Biochemist: The target is a CENP-V/GFA domain-containing protein from Gammaproteobacteria, possibly just one domain of it: MIKGSCHCKSIQFVIDEASLDVRRCYCETCRKLSGADYSVVALVSRSQFAMVGKRQKLSQYISKPGKTQHTCFAPIFVEVESQPDLCRVRLGLLDNRPSVNVSGHMWVSEMPSWCKIEDELPIYTHDYPGR

The starting binder is a nanobody: QVQLVESGGGLVQAGGSLRLSCAASGRISRIRGLGWFRQAPGKEREFVAVVSWNLDLTDYAHSVKGRFTISRDNAKNTVYLQMNSLKPEDTAVYYCAVNLGLLLRDEFDYWGQGTQVTVSS

A model of the two together, with the target as the first chain:
Amino acid sequence: MIKGSCHCKSIQFVIDEASLDVRRCYCETCRKLSGADYSVVALVSRSQFAMVGKRQKLSQYISKPGKTQHTCFAPIFVEVESQPDLCRVRLGLLDNRPSVNVSGHMWVSEMPSWCKIEDELPIYTHDYPGR
Amino acid sequence: QVQLVESGGGLVQAGGSLRLSCAASGRISRIRGLGWFRQAPGKEREFVAVVSWNLDLTDYAHSVKGRFTISRDNAKNTVYLQMNSLKPEDTAVYYCAVNLGLLLRDEFDYWGQGTQVTVSS
């Protein structure tokens, strides 16, 4: 069982670690919401993700039609209307630093010039194929 | 869409114990969590405890933490509230409720009819 939280601890969550699929995204939305060169997200089935906390600390932001960002100051997870059985959880919020492997890089078409990919993982111009 | 049936309420002396049960039926595949609320006469309904349907995530009201334990039996689609060290202020109607959303403590969508718990001094 993987645990995570926002920095202030007002929102706490758990993930079943058997289902982690971890990706890096370089799209402009991900960079601006993260304040970083990319986001790192785990694709988790809704049934493997549970969250508790103070409702007034959790904000919603629609970053584009069909994509809802859930935040406590910083992004926690994203819901995509076309994939209602998945949650995209920000890996940087994990408390116990589990051993995970990033599976690839997506939206590199929007990667800024100062970024470099120095591994041999798959690279996608836009979304991952199939998901 | 979800039906909830509470049982196990009754009269107990202070310091005693009760175990409440809540059986869920209907469209249970959408359930994210099942929780307990209570309402004393003249007071607002208050949160007591919640458990996630298929993960090990629980939350408790501060007033019951350490005395009450919520648990589930998914084979029976049933959630239990073990109430120990009962106090007269625990006297209330206890309601079972279902959460379909992501925050287990908020946005409860379906409610049971309630079961009376009375704690005498």
């Amino acid at each position: 069982m993987i645990k995570g939280s926002c920095h202030c601890k007002s929102i706490q969550f758990v993930i079943d670690e058997a289902s982690l699929d971890v990706r890096r995204c370089y799209c402009e939305t991900c960079r601006k919401l993260s304040g970083a060169d990319y986001s790192v997200v785990a694709l988790v089935s809704r049934s493997q993700f549970a969250m508790v906390g103070k409702r007034q600390k959790l904000s919603q932001y629609i970053s584009k039609p069909g994509k809802t960002q859930h935040t406590c100051f910083a992004p926690i997870f994203v819901e995509v209307e076309s994939q209602p059985d998945l949650c995209r959880v920000r890996l940087g919020l994990l408390d116990n630093r589990p051993s995970v492997n990033v599976s690839g890089h997506m939206w590199v078409s929007e990667m800024p010039s100062w970024c470099k990919i120095e591994d041999e993982l798959p690279i996608y111009t836009h979304d991952y194929p199939g998901r | 869409q979800v039906q909830l049936v509470e049982s196990g309420g009754g009269l107990v002396q202070a310091g005693g114990s009760l175990r409440l049960s809540c059986a869920a039926s209907g469209r249970i595949s959408r359930i994210r969590g099942l929780g307990w609320f209570r309402q004393a006469p003249g007071k607002e309904r208050e949160f007591v405890a919640v458990v996630s349907w298929n993960l090990d995530l629980t939350d408790y009201a501060h007033s019951v933490k350490g005395r009450f334990t919520i648990s589930r039996d998914n084979a029976k689609n049933t959630v239990y509230l073990q109430m120990n060290s009962l106090k007269p202020e625990d006297t209330a109607v206890y309601y079972c409720a279902v959460n379909l959303g992501l925050l287990l403590r908020d946005e409860f969508d379906y409610w049971g009819q309630g079961t009376q718990v009375t704690v005498s001094s």

Where does it sit?

Structural biologist: Numbering sequentially along each chain, it covers target strands carrying V14, F49 to G53 and F77, flanked by R46 in a loop and R55 in a helix. Nothing is measured: the structures are predicted, and each outcome comes from a computed interface score.

Biochemist: What does L to V at position 104, in the nanobody's CDR3, do?

Structural biologist: Predicted affinity is about unchanged, so the starting design remains the incumbent. Leucine rests against target V52 and shares a backbone hydrogen bond with M51; valine only grazes M51. The contacts don't explain why that loss is tolerated.

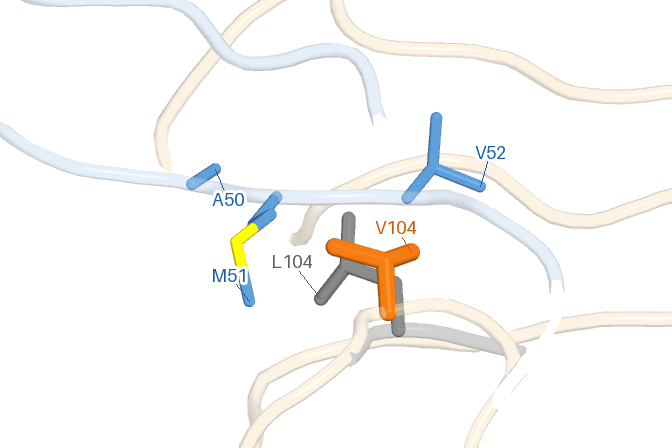
L to V at position 104 near target A50, M51 and V52, with the old side chain gray, the new orange and target residues blue. In every panel, a dashed line is a polar contact in that particular model; only those that persist from model to model count as bonds in the text.

Biochemist: And R to K at position 32 with L to I at position 57?

Structural biologist: The pair is expected to help and becomes the incumbent. In CDR1, lysine gives up arginine's hydrogen bonds to the target backbone but may ease repulsion from target R46. In CDR2, isoleucine keeps target V14 and V52, trading A50 and M51 for F13. Either mutation could be responsible.

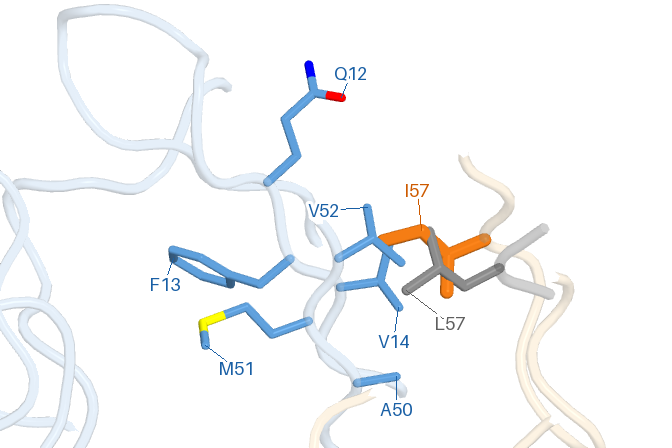
L to I at position 57 near target F13, V14 and V52.

Biochemist: What about L to F at position 55, I to E at position 57 and L to F at position 103?

Structural biologist: Predicted affinity falls sharply, and the mutant cannot be placed reliably. Binder L55 and I57 cover the hydrophobic surface around target V14, which may suit neither extra bulk nor charge.

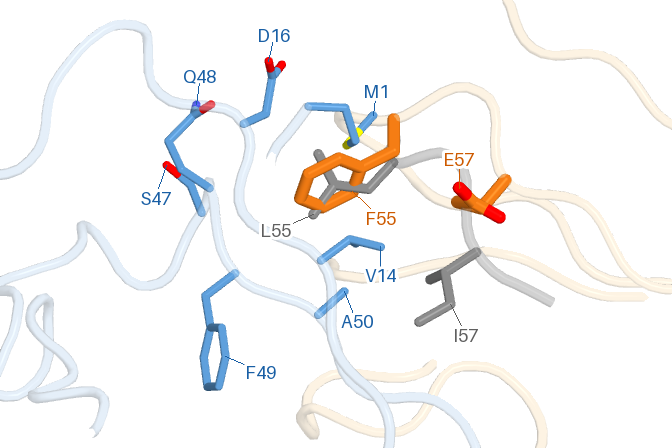
L to F at position 55 and I to E at position 57 near target V14, D16 and A50.

Biochemist: D to Y at position 59 with L to I at position 102?

Structural biologist: The calculation strongly disfavors them. In the incumbent, D59 touches target V52, and L102 meets target M51 and F77. Without a dependable mutant complex, the cause is unclear.

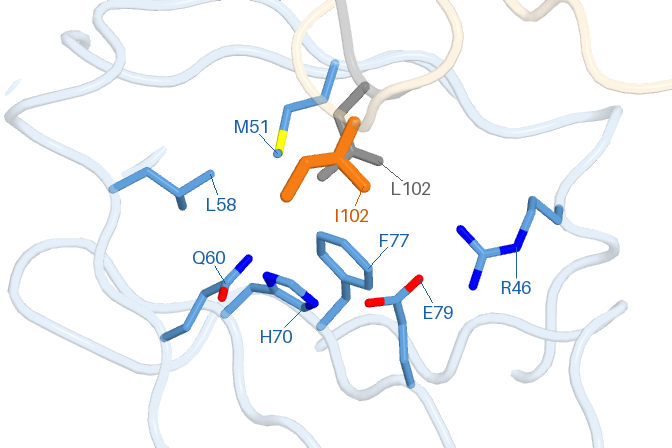
L to I at position 102 near target R46, M51 and F77.

Biochemist: How about L to N at position 55, D to E at position 59 and L to E at position 102?

Structural biologist: That mutant is far inferior by the score, and its placement is uncertain. Leucines lying against target V14, F49, M51 and F77 become polar or charged, plausibly sacrificing hydrophobic burial.

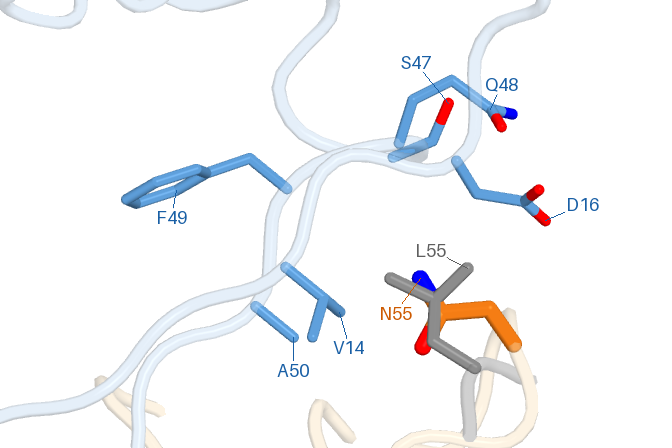
L to N at position 55 near target V14, F49 and A50.

Biochemist: L to P at position 102, L to F at position 103 and L to I at position 104?

Structural biologist: They are expected to hurt badly, and no convincing complex emerges. These leucines line the target from M51 to R55. Proline might distort their loop, though its effect isn't isolated.

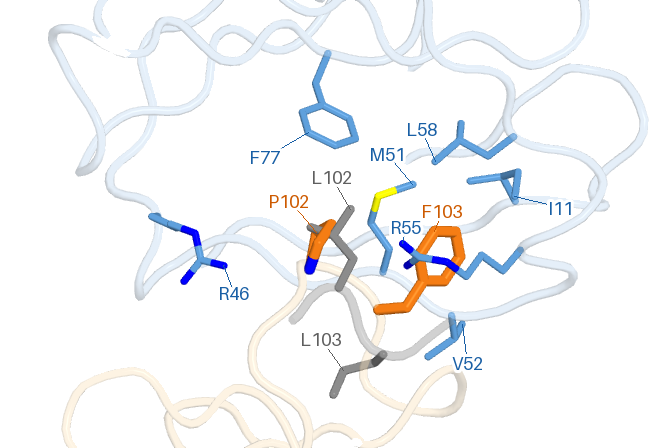
L to P at position 102 and L to F at position 103 near target M51, V52 and F77.

Biochemist: What of L to I at position 102, L to R at position 103 and E to P at position 107?

Structural biologist: Predicted affinity falls steeply, with no trustworthy arrangement. Arginine puts charge where leucine meets target V52, and proline cannot keep glutamate's salt bridge to target R55; both could be costly.

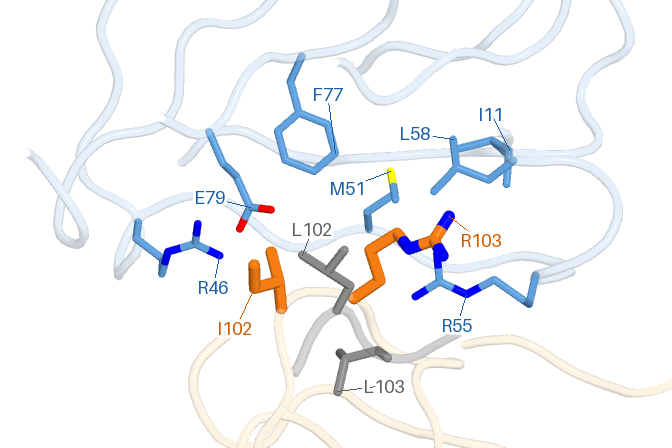
L to I at position 102 and L to R at position 103, overlaid on the earlier design's pose, near target M51, R55 and F77.

Biochemist: And L to I at position 102, L to F at position 103 and R to Q at position 105?

Structural biologist: This mutant is favored by the calculation and becomes the incumbent. Isoleucine adds contacts with target R46, F49 and A50, plus a backbone hydrogen bond with M51. Phenylalanine reaches beyond target V52 to I11, M51, G53, R55 and L58. Glutamine still bonds to target G53 but removes a positive charge beside K54. Binder D106 takes over E107's salt bridge. Better packing and less repulsion may both contribute.

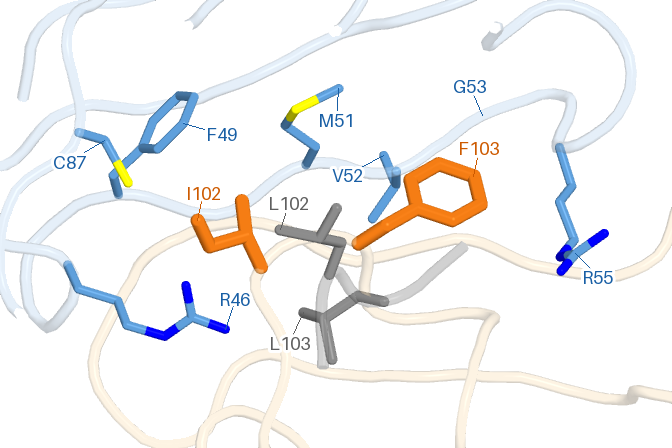
L to I at position 102 and L to F at position 103 near target F49, M51 and R55.

Biochemist: L to T at position 100, I to R at position 102 and F to I at position 103?

Structural biologist: The score ranks that far inferior, and the binding geometry is unresolved. Binder L100 only brushes target R46, so charging position 102 or removing the ring at 103 seems a likelier cause.

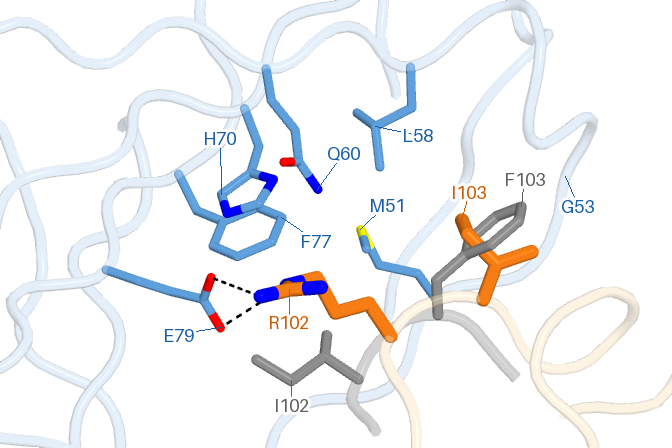
I to R at position 102 and F to I at position 103 near target M51, L58 and F77.

Biochemist: What about V to W at position 50, D to I at position 56 and D to E at position 106?

Structural biologist: Together they are heavily disfavored by the calculation, leaving no credible placement. Binder V50 and D56 hardly reach the target, while D106 pairs with target R55. Tryptophan might crowd the interface, or the longer acid might pair poorly.

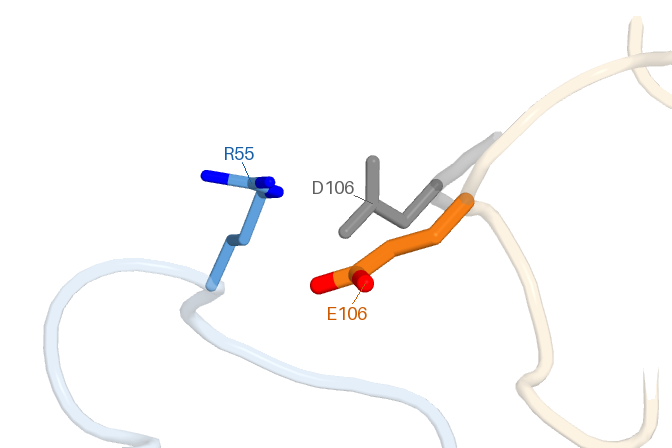
D to E at position 106, overlaid on the earlier design's pose, near target R55.

Biochemist: And D to Y at position 59 alone?

Structural biologist: Predicted affinity rises, giving a new incumbent. Aspartate touches target V52; tyrosine spans V52 and G53, and its ring probably suits that uncharged surface better. The earlier disfavored mutant also carries Y59 and I102 but lacks F103 and Q105, so context appears to matter.

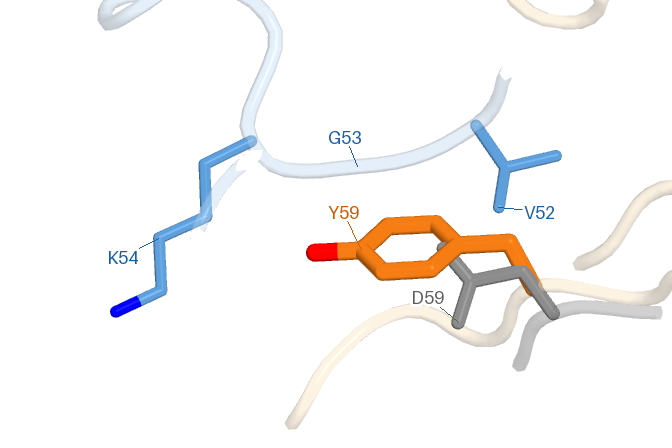
D to Y at position 59 near target V52, G53 and K54.

Biochemist: I to R at position 102 alone?

Structural biologist: It is expected to hurt greatly, and the nanobody finds no reliable position. Isoleucine nestles among target R46, F49, F77 and C87, so arginine would probably bury a charge beside another positive residue.

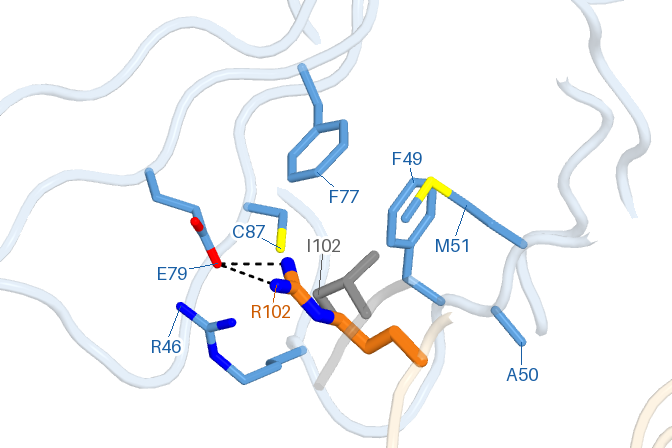
I to R at position 102 near target R46, F49, F77 and C87.

Biochemist: What does L to S at position 100 do?

Structural biologist: It is superior by the score and joins the incumbent. Both residues hydrogen-bond through their backbone to target R46, so the contacts don't explain the gain.

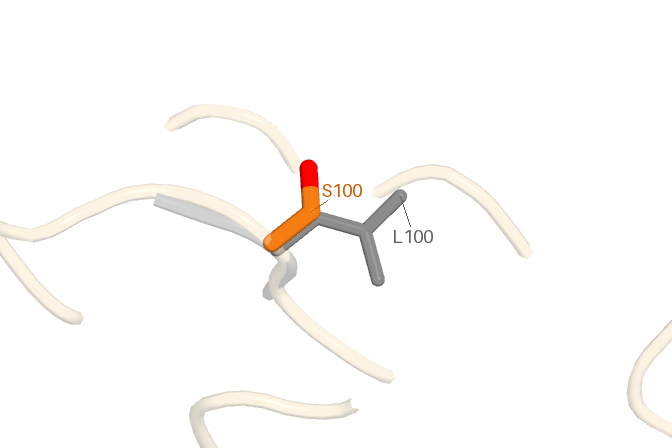
L to S at position 100, with no target residue close enough to draw.

Biochemist: F to M at position 103, D to F at position 106 and E to F at position 107?

Structural biologist: Predicted affinity falls a long way. Methionine loses the ring's contacts with target R55 and L58, and F106 touches R55 without a salt bridge. Position 107 has little contact either way. Binder N54 and S100 also lose their hydrogen bonds to the target, so the damage may be shared.

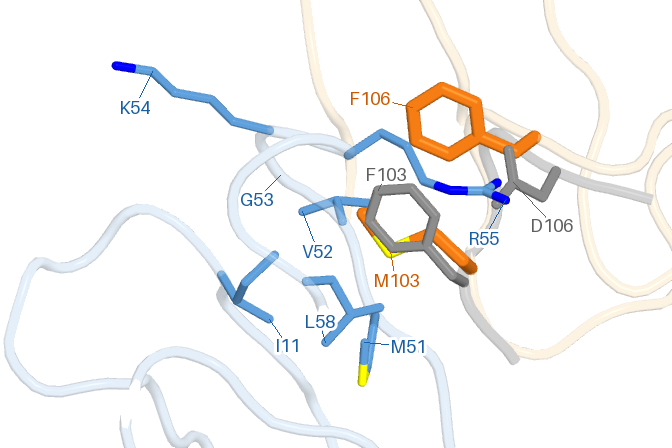
F to M at position 103 and D to F at position 106 near target M51, R55 and L58.

Biochemist: R to S at position 30?

Structural biologist: The score is essentially level, and the incumbent stays. Neither residue at this CDR1 position consistently reaches the target.

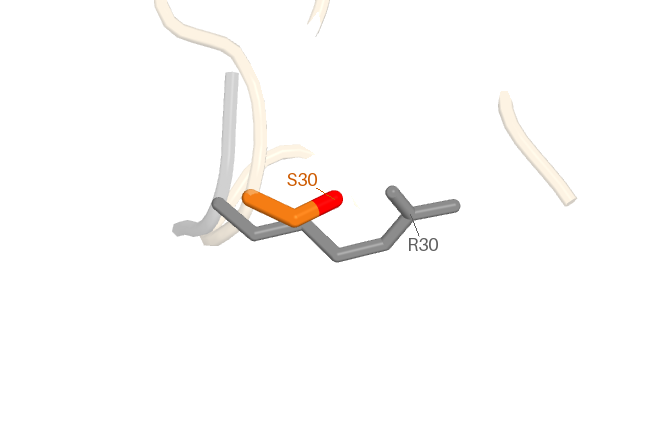
R to S at position 30, with no target residue close enough to draw.

Biochemist: And L to I at position 104?

Structural biologist: The calculation strongly disfavors it. Isoleucine keeps the backbone bond with target M51 and the contact with V52, but loses A50. That hardly explains so large a drop, particularly as valine, also beta-branched, is tolerated in the starting design.

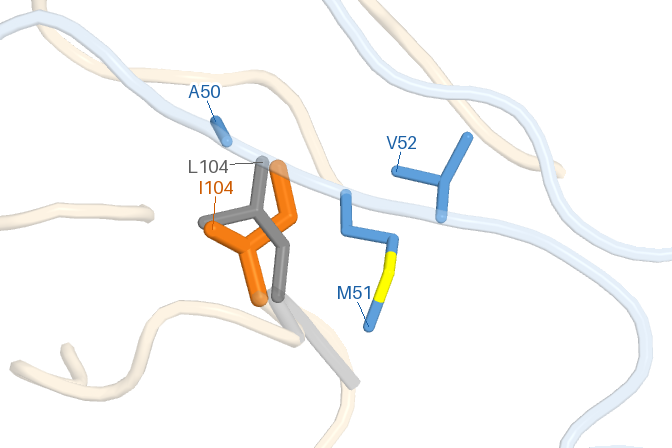
L to I at position 104 near target A50, M51 and V52.

Biochemist: Which design is best overall?

Structural biologist: The incumbent carrying K32, I57, Y59, S100, I102, F103 and Q105. It is far superior to the start by the score, with a confidently predicted interface: QVQLVESGGGLVQAGGSLRLSCAASGRISRIKGLGWFRQAPGKEREFVAVVSWNLDITYYAHSVKGRFTISRDNAKNTVYLQMNSLKPEDTAVYYCAVNSGIFLQDEFDYWGQGTQVTVSS

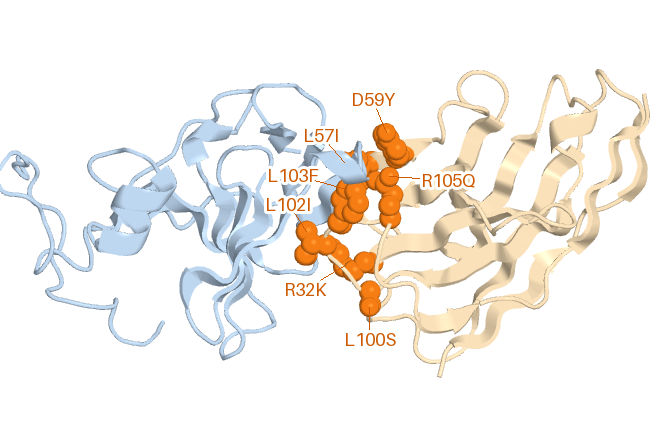
The final complex, with the target pale blue, the binder pale orange and side chains that differ from the start as orange spheres.

Biochemist: So what does this target want from a binder?

Structural biologist: The predictions favor a hydrophobic CDR3 stretch along the target strand around M51: aliphatic I102 against target F49 and F77, aromatic F103 reaching target L58, and leucine at 104. Binder residues 102 and 104 both make backbone hydrogen bonds with M51. In CDR2, they favor aliphatic L55 and I57 over target V14, and tyrosine at 59 over target V52 and G53.

Polar residues surround this core. In the final model, binder K32, N54 and Q105 hydrogen-bond to the target backbone, S100 bonds to target R46, and acidic D106 pairs with target R55.

The predictions argue most directly against arginine at 102 and isoleucine at 104. Mutants that put charge at 57 or 103, make 55 polar or replace D106 are also disfavored, though those mutations come only in combinations, and a mutation from a disfavored combination can still belong in a better design.